The binder covered a largely helical surface of its target, a Bacteroidota protein annotated as Bacteriocin-protection, YdeI or OmpD-Associated. There, alanine, valine, isoleucine and phenylalanine side chains formed a hydrophobic patch with a polar, charged rim. Structures and outcomes alike were computed, with a prediction rather than an assay deciding each comparison.

Target sequence: MEEKSFRFTAPLEVIRGTLKSTVIFVPEAILEKLPKGRIRTEGTMNGTPFALAIQYKKDRSRYLVVGSILRRAAKLKEGDRVQVIFRLTDPNKLVIPEELEAVLAQDAEAAEIWNTFTQGYQRSLVYYITSVKNIDSRIKRAFEIVEKSKMRALSGQKAKTKKEKE

Starting minibinder, 67 residues: MSEEAKEVIAILKTGILTLSQYKRVRKLQKKMSKKEFENAFVEGTKKLPEERAEIFQLFDIKAAENQ

Predicted starting complex, target first:
Amino acid sequence: MEEKSFRFTAPLEVIRGTLKSTVIFVPEAILEKLPKGRIRTEGTMNGTPFALAIQYKKDRSRYLVVGSILRRAAKLKEGDRVQVIFRLTDPNKLVIPEELEAVLAQDAEAAEIWNTFTQGYQRSLVYYITSVKNIDSRIKRAFEIVEKSKMRALSGQKAKTKKEKE
Amino acid sequence: MSEEAKEVIAILKTGILTLSQYKRVRKLQKKMSKKEFENAFVEGTKKLPEERAEIFQLFDIKAAENQ
């Protein structure tokens, strides 16, 4: 099956809210080709791999957030023109919700444990988070999963953990 | 500054949120004006590594979408 790939070049810009964020706005010509709803992408920024969700503003503009880790890896500075090449994530591919990514990013022990879970188990835990629409509830579920995983208290956790070699 | 703002700042300065701390910040946020909370958020995160502040901002951005 032929995968649809998108590419564009755009500057790394700063937008300001509570804190400043560095972003790349997705051109309207590209947006017109994308499906409606939440969109996750996989691709490269100047050859550096990324996996990101397209973010939204009230004015309907769409952008990719280039966090400090990705910015350093791609050696990007504000104002740089960035070549973005991406494809849409396969609908059957596991997409880690932003709420869970955030909680795991702050907690290295939890991230290590998460990576020991089988993909099927990860998918069921992700569904537990995404099955509610309220964002506050999703954040609370992400924290719950992480805290219970560290206590070895998630249902089925031992059975659904990959074998580990020393 | 309010007692609520002082507590939000203290929690965020730790650089790591537990579920309990996240819930507390949300309760305090409901007692504060938008501007007051924004100022406390900036003050509480200003000395954190940029990566960590970005993570905390994700939680706050999502809460703001309810407006």

At the start, the binder's second helix and the loop before it lay against target Gln106, Asp136, Ile139, Lys140, Phe143 and Glu147. Its fourth helix followed the target helix from Glu98 to Gln106 and also reached Ile139 and Phe143.

The first variant carried L17N in the binder's loop, where Leu17 packed against target Phe143 and made a backbone hydrogen bond to Gln106. There was reason to expect weaker binding. No reliable pose emerged, perhaps because a polar amide was a poor partner for the aromatic ring, and the starting design was kept.

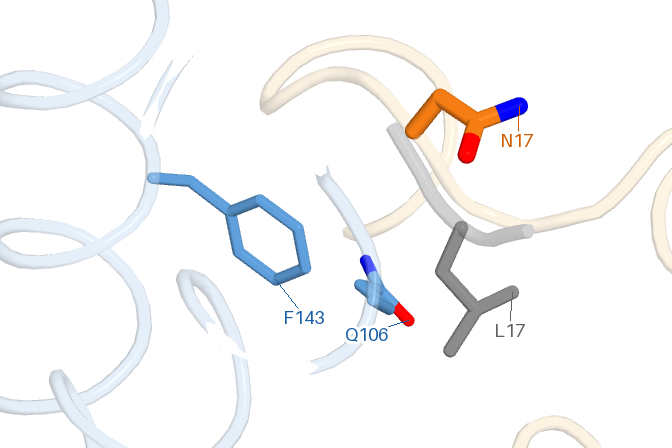
L17N beside target Gln106 and Phe143, with the old side chain gray, the new one orange and target residues blue. Dashes in these pictures mark polar contacts in a single prediction; the text counts only contacts that most of the models share.

The next variant combined I16M and L58Y. Binder Ile16 only grazed target Gln106, while Leu58, in the fourth helix, rested on target Glu98. For predicted binding, the pair was beneficial, and this became the best design so far. Met16 reached target Gln106 and Asp107, and Tyr58 spread over target Glu98, Glu99 and Ala102. Binder Tyr22 and Glu54 gained contacts with target Lys140 and Ser68, respectively, although binder Arg26 lost its salt bridge to target Asp136. Broader coverage probably helped, but neither mutation could be credited alone.

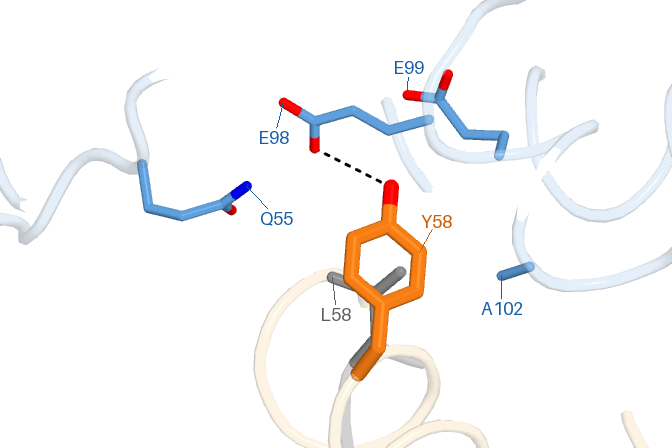
L58Y with target Gln55, Glu98, Glu99 and Ala102.

L17G and E50D were made on that design. Binder Leu17 still met target Phe143 and Gln106, and fourth-helix Glu50 touched target Ser68 and formed salt bridges with Arg71 and Arg72. The mutations appeared to impair modelled binding and left the binder's placement uncertain. Glycine offered no side chain for packing, and the shorter aspartate may have fallen short of the arginines.

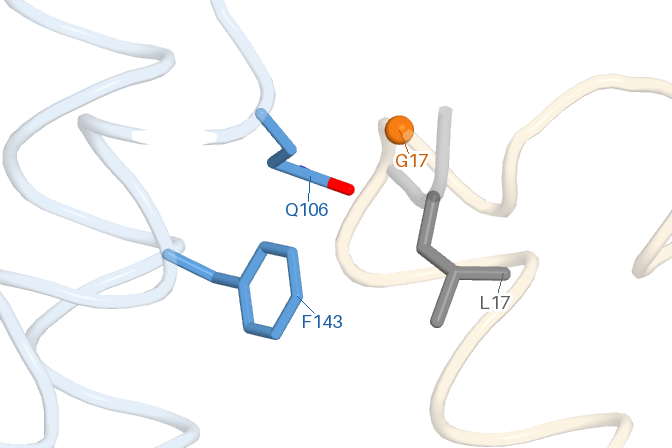
L17G, laid onto the earlier design's pose, with target Gln106 and Phe143.

R26A and R52K replaced two binder arginines. Arg26 brushed target Asp136, while Arg52 lay against target Gln106 and hydrogen-bonded to its backbone. Predicted binding went down against the best design so far. No dependable pose was found; possibly alanine gave up a useful charge attraction, or lysine could not reproduce arginine's hydrogen bonding.

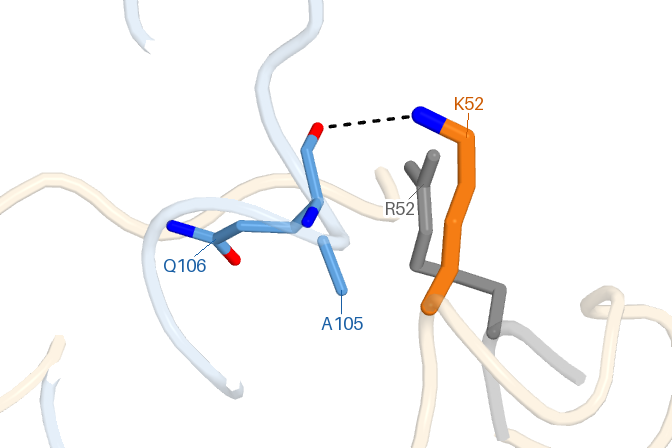
R52K with target Ala105 and Gln106.

E51D and F59L both fell in the binder's fourth helix. Glu51 touched target Ile69 and paired with Arg72, and Phe59 sat on target Ala102, Val103, Ile139 and Phe143. There was reason to expect neither stronger nor weaker binding, and the pair was not kept. Asp51 made no lasting contact, and Leu59 held all of phenylalanine's partners except Val103. Binder Phe41 also left target Thr18 and Leu19, and binder Glu50 left target Ser68. These losses did not explain the unchanged result.

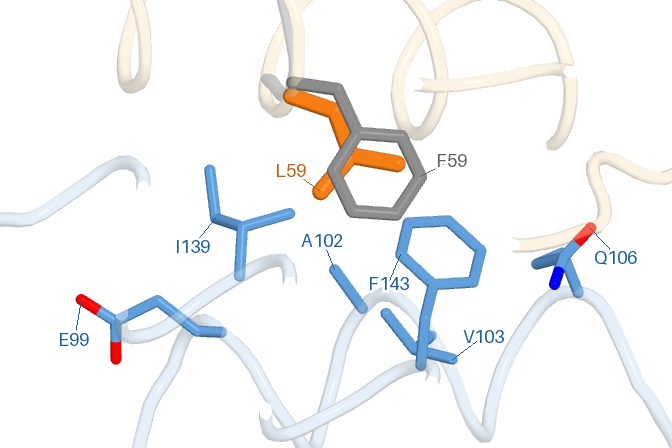
F59L among target Ala102, Val103, Ile139 and Phe143.

E51I and F56T changed the same binder glutamate, beside target Ile69 and Arg72, together with binder Phe56, which skimmed target Gln106. For computed binding, the pair was very harmful. The complex could not be placed reliably. Isoleucine could not form the salt bridge, and losing the phenyl ring may have disturbed the binder's own packing.

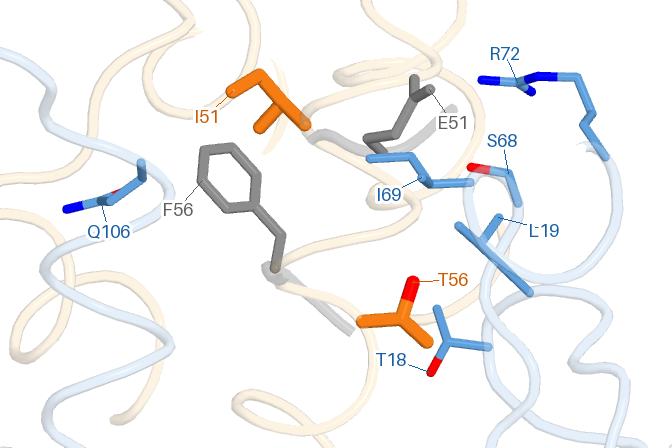
E51I and F56T, laid onto the earlier design's pose, with target Ile69, Arg72 and Gln106.

Y22F and I55V each trimmed a binder side chain. Tyr22, in the second helix, hydrogen-bonded to target Asp136 and lay across Ile139, Lys140 and Phe143; Ile55, in the fourth, covered target Ala102, Ala105 and Gln106. Together they appeared to weaken predicted binding. With no trustworthy pose, the missing hydroxyl and the reduced hydrophobic bulk were both plausible causes.

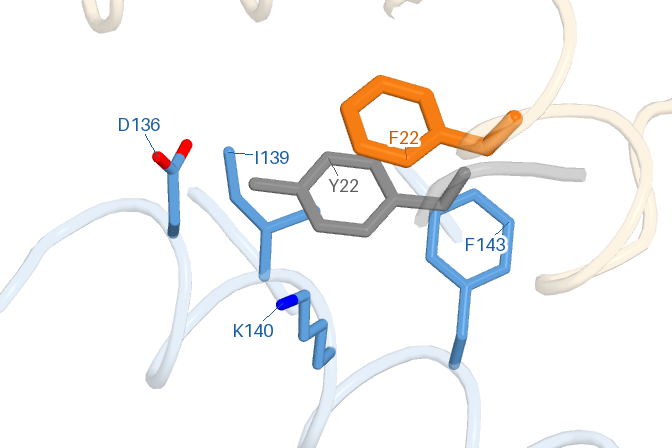
Y22F with target Asp136, Ile139, Lys140 and Phe143.

K23W and Q67R altered binder Lys23, which leaned on target Lys140, and the binder's terminal Gln67, which had no steady partner. Computed binding fell relative to the best design so far. The pose was unresolved, though a bulky indole may have fitted poorly on the charged rim.

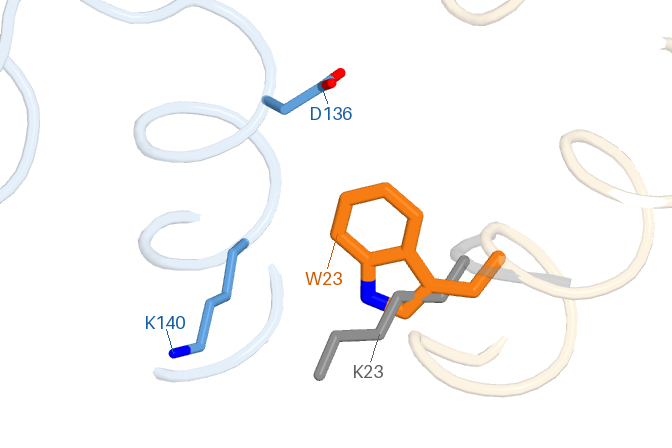
K23W with target Asp136 and Lys140.

L19V came with A63Q. Binder Leu19, in the second helix, packed against target Lys140 and Phe143, with a backbone hydrogen bond to Glu147; binder Ala63 made no regular contact. There was reason to expect much weaker binding. No clear arrangement emerged. Valine, shorter than leucine and less suited to a helix, may have loosened the packing, but the glutamine could also have contributed.

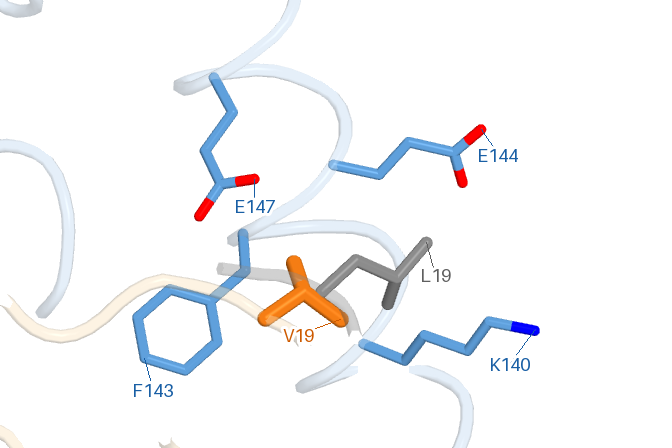
L19V with target Lys140, Phe143, Glu144 and Glu147.

L17Y and Y22K replaced two binder residues that shared target Phe143 and hydrogen-bonded to target Gln106 and Asp136, respectively. For predicted binding, the combination was severely harmful. The pose was again uncertain. Tyrosine may have crowded the loop, while lysine put a positive charge near target Lys140 where a ring had covered hydrophobic surface.

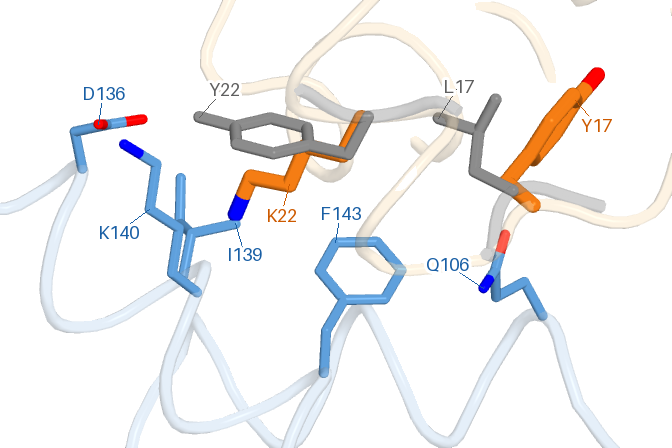
Y22K and L17Y, laid onto the earlier design's pose, with target Gln106, Asp136, Lys140 and Phe143.

D60L changed a single residue in the binder's fourth helix, Asp60, which hydrogen-bonded to target Thr18. It appeared to improve modelled binding greatly, and joined I16M and L58Y in the best design so far. Leu60 had no steady target contact. Binder Arg26 regained its salt bridge to target Asp136, while binder Phe41 left target Thr18 and binder Gln57 lost a hydrogen bond to the backbone of target Leu19. The contacts hardly explained so large a gain. Leucine may have stabilized the helix or removed a charge that was costly to bury.

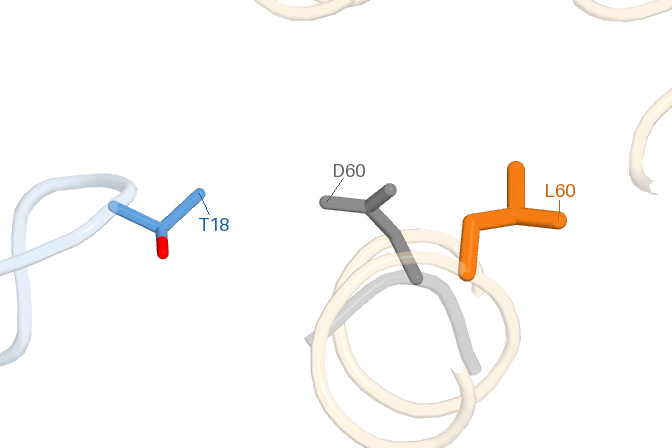
D60L with target Thr18.

T18I and Y22L were tried on this new background. The binder's own Thr18 lightly touched target Phe143 and Glu147, and its Tyr22 still spanned target Asp136, Ile139, Lys140 and Phe143. Predicted binding dropped sharply against the best design so far. No reliable pose remained. Leucine lacked both the ring and the hydroxyl, a likely cost, although the loop mutation could not be excluded.

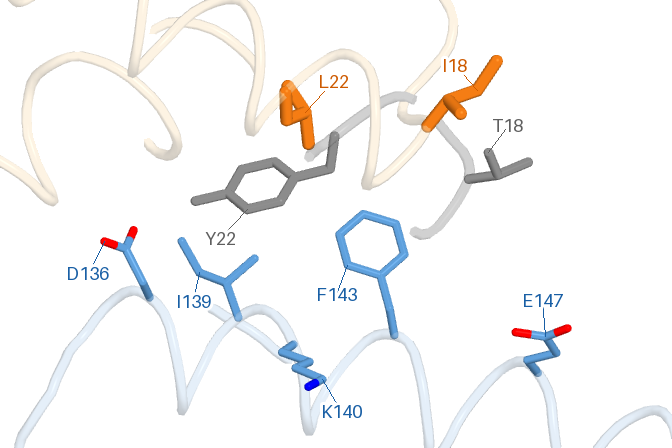
Y22L and T18I with target Asp136, Ile139, Lys140, Phe143 and Glu147.

F59Y added a hydroxyl to the binder ring lying on target Ala102, Val103, Ile139 and Phe143. There was reason to expect far weaker binding. Tyr59 kept those contacts, reached target Gln106 and hydrogen-bonded to the backbone of Ala102 and Val103, while binder Gln57 stopped packing against target Leu19. Burying a polar group in this hydrophobic patch probably cost more than the new bonds repaid.

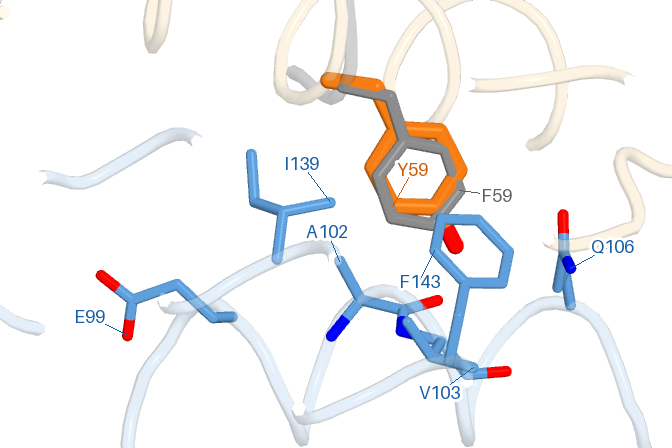
F59Y among target Ala102, Val103, Gln106, Ile139 and Phe143.

L17K and F56L changed binder Leu17, on target Phe143 and Gln106, and binder Phe56, at the edge of that glutamine. For modelled binding, the pair was harmful. Lys17 kept the backbone hydrogen bond but packed against Gln106 instead of Phe143, and Leu56 had no lasting contact. Binder Met16 and Ile55 lost some packing, while Phe41, Gln57 and Tyr58 gained contacts. Losing leucine's grip on target Phe143 was a likely cause, consistent with the other replacements there.

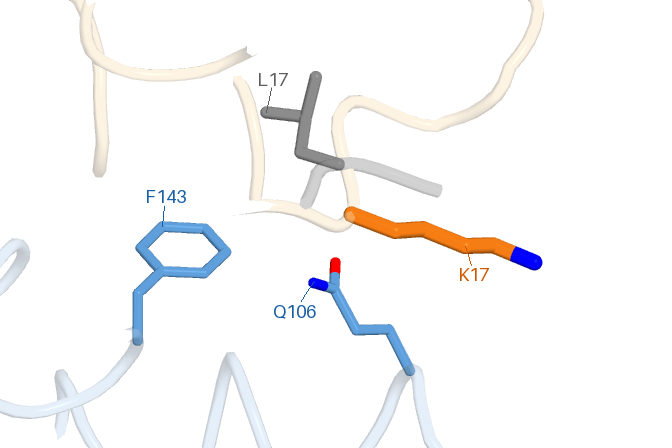
L17K with target Gln106 and Phe143.

M16I was paired with F59L. Binder Met16 lay on target Gln106 and Asp107, and binder Phe59 occupied the hydrophobic patch. The pair appeared to have essentially no effect on predicted binding and was not kept. Ile16 only brushed Gln106, Leu59 held target Ala102 and Ile139, and binder Tyr58 traded packing on target Glu99 for a hydrogen bond to Glu98. Either both mutations were tolerated or their effects cancelled.

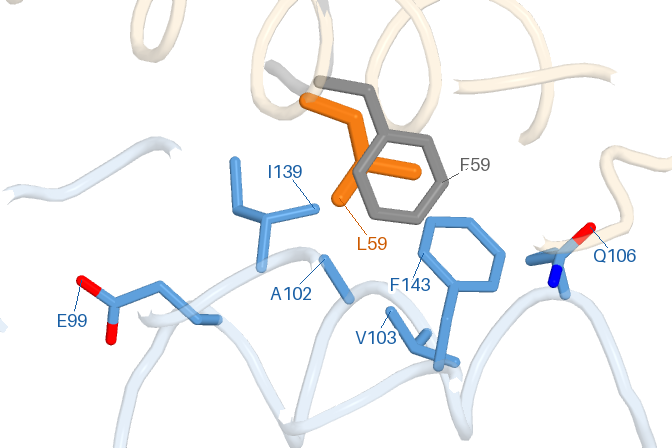
F59L with target Glu99, Ala102, Val103, Gln106, Ile139 and Phe143.

E51N and I61L lay toward opposite ends of the binder's fourth helix. Glu51 had a backbone hydrogen bond to target Ser68, packing with Ile69 and a salt bridge to Arg72; Ile61 rested on target Thr18 and Leu19. Computed binding fell far below that of the best design so far. No pose was convincing, leaving the lost charge and the altered side-chain branching as possible reasons.

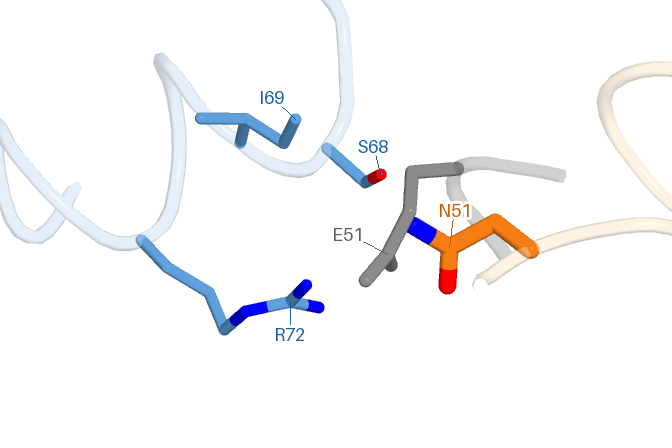
E51N, laid onto the earlier design's pose, with target Ser68, Ile69 and Arg72.

T18A and I55L changed binder Thr18, which skirted target Phe143 and Glu147, and binder Ile55, on target Ala102, Ala105 and Gln106. There was reason to expect a large loss of binding. Both new residues kept their predecessors' partners, but binder Met16, Leu17 and Lys23 lost their packing against target Asp107, Phe143 and Lys140, respectively. A small change of shape may have shifted the loop and second helix.

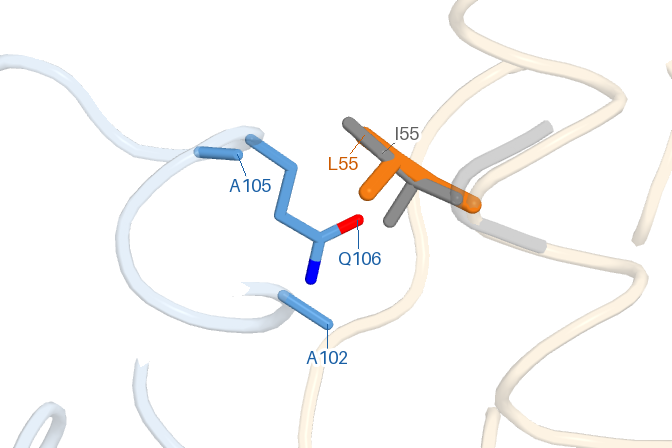
I55L with target Ala102, Ala105 and Gln106.

K31Q was combined with F59L. Binder Lys31, in the second helix, had no steady target contact, while Phe59 touched target Ala102, Val103, Ile139 and Phe143. For predicted binding, the pair was beneficial, and both were kept. Gln31 likewise had no steady partner, and Leu59 retained only Ala102 and Ile139, so the contacts did not explain the gain. Leucine may have fitted more easily, or the reduced positive charge may have helped; neither was tested alone.

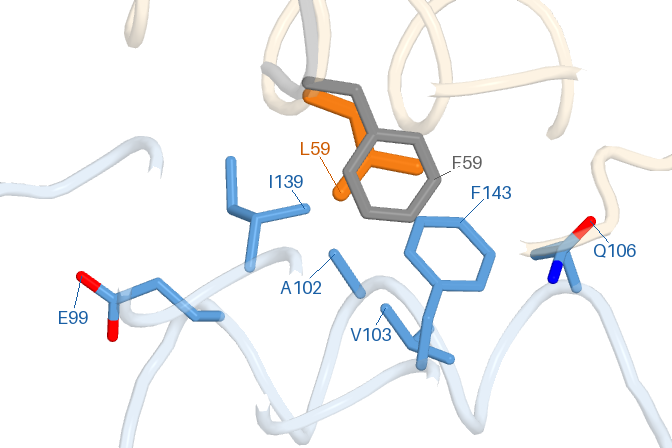
F59L beside target Ala102, Val103, Ile139 and Phe143.

This variant, carrying I16M, K31Q, L58Y, F59L and D60L, was the best overall, with a confidently modelled interface and far better predicted binding than the start.

Final sequence: MSEEAKEVIAILKTGMLTLSQYKRVRKLQKQMSKKEFENAFVEGTKKLPEERAEIFQYLLIKAAENQ

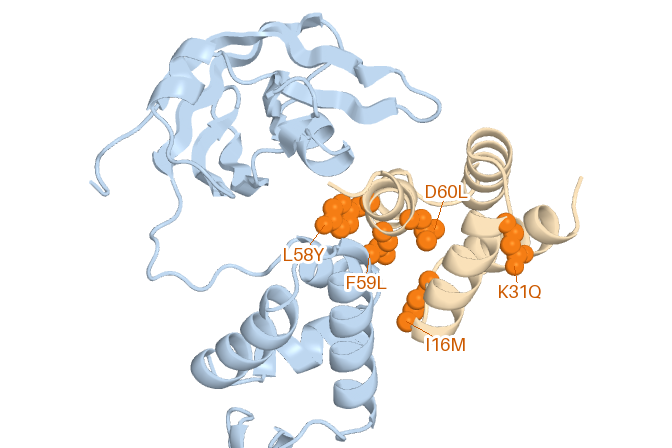
The final complex, with the target pale blue, the binder pale orange and side chains differing from the start as orange spheres.

The predictions favored a binder that covered target Ala102, Ile139 and Phe143 with closely fitting nonpolar groups: leucines at binder positions 17 and 19, the ring of Tyr22, isoleucine at 55, and leucine or phenylalanine at 59. Around that core, the favored design set binder Arg26 and the Tyr22 hydroxyl against target Asp136, Met16 by target Asp107, and Tyr58 over target Glu98 and Glu99. Binder glutamates 50, 51 and 54 faced the target stretch from Ser68 to Arg72, and binder Ile61 lay on target Leu19. Most of these preferences rested on paired mutations or on contacts alone, and so were tentative. The clearest, from single mutations in the binder, were to choose leucine over aspartate at 60, even at the cost of a hydrogen bond, and to avoid polar asparagine at 17 and tyrosine's hydroxyl at 59.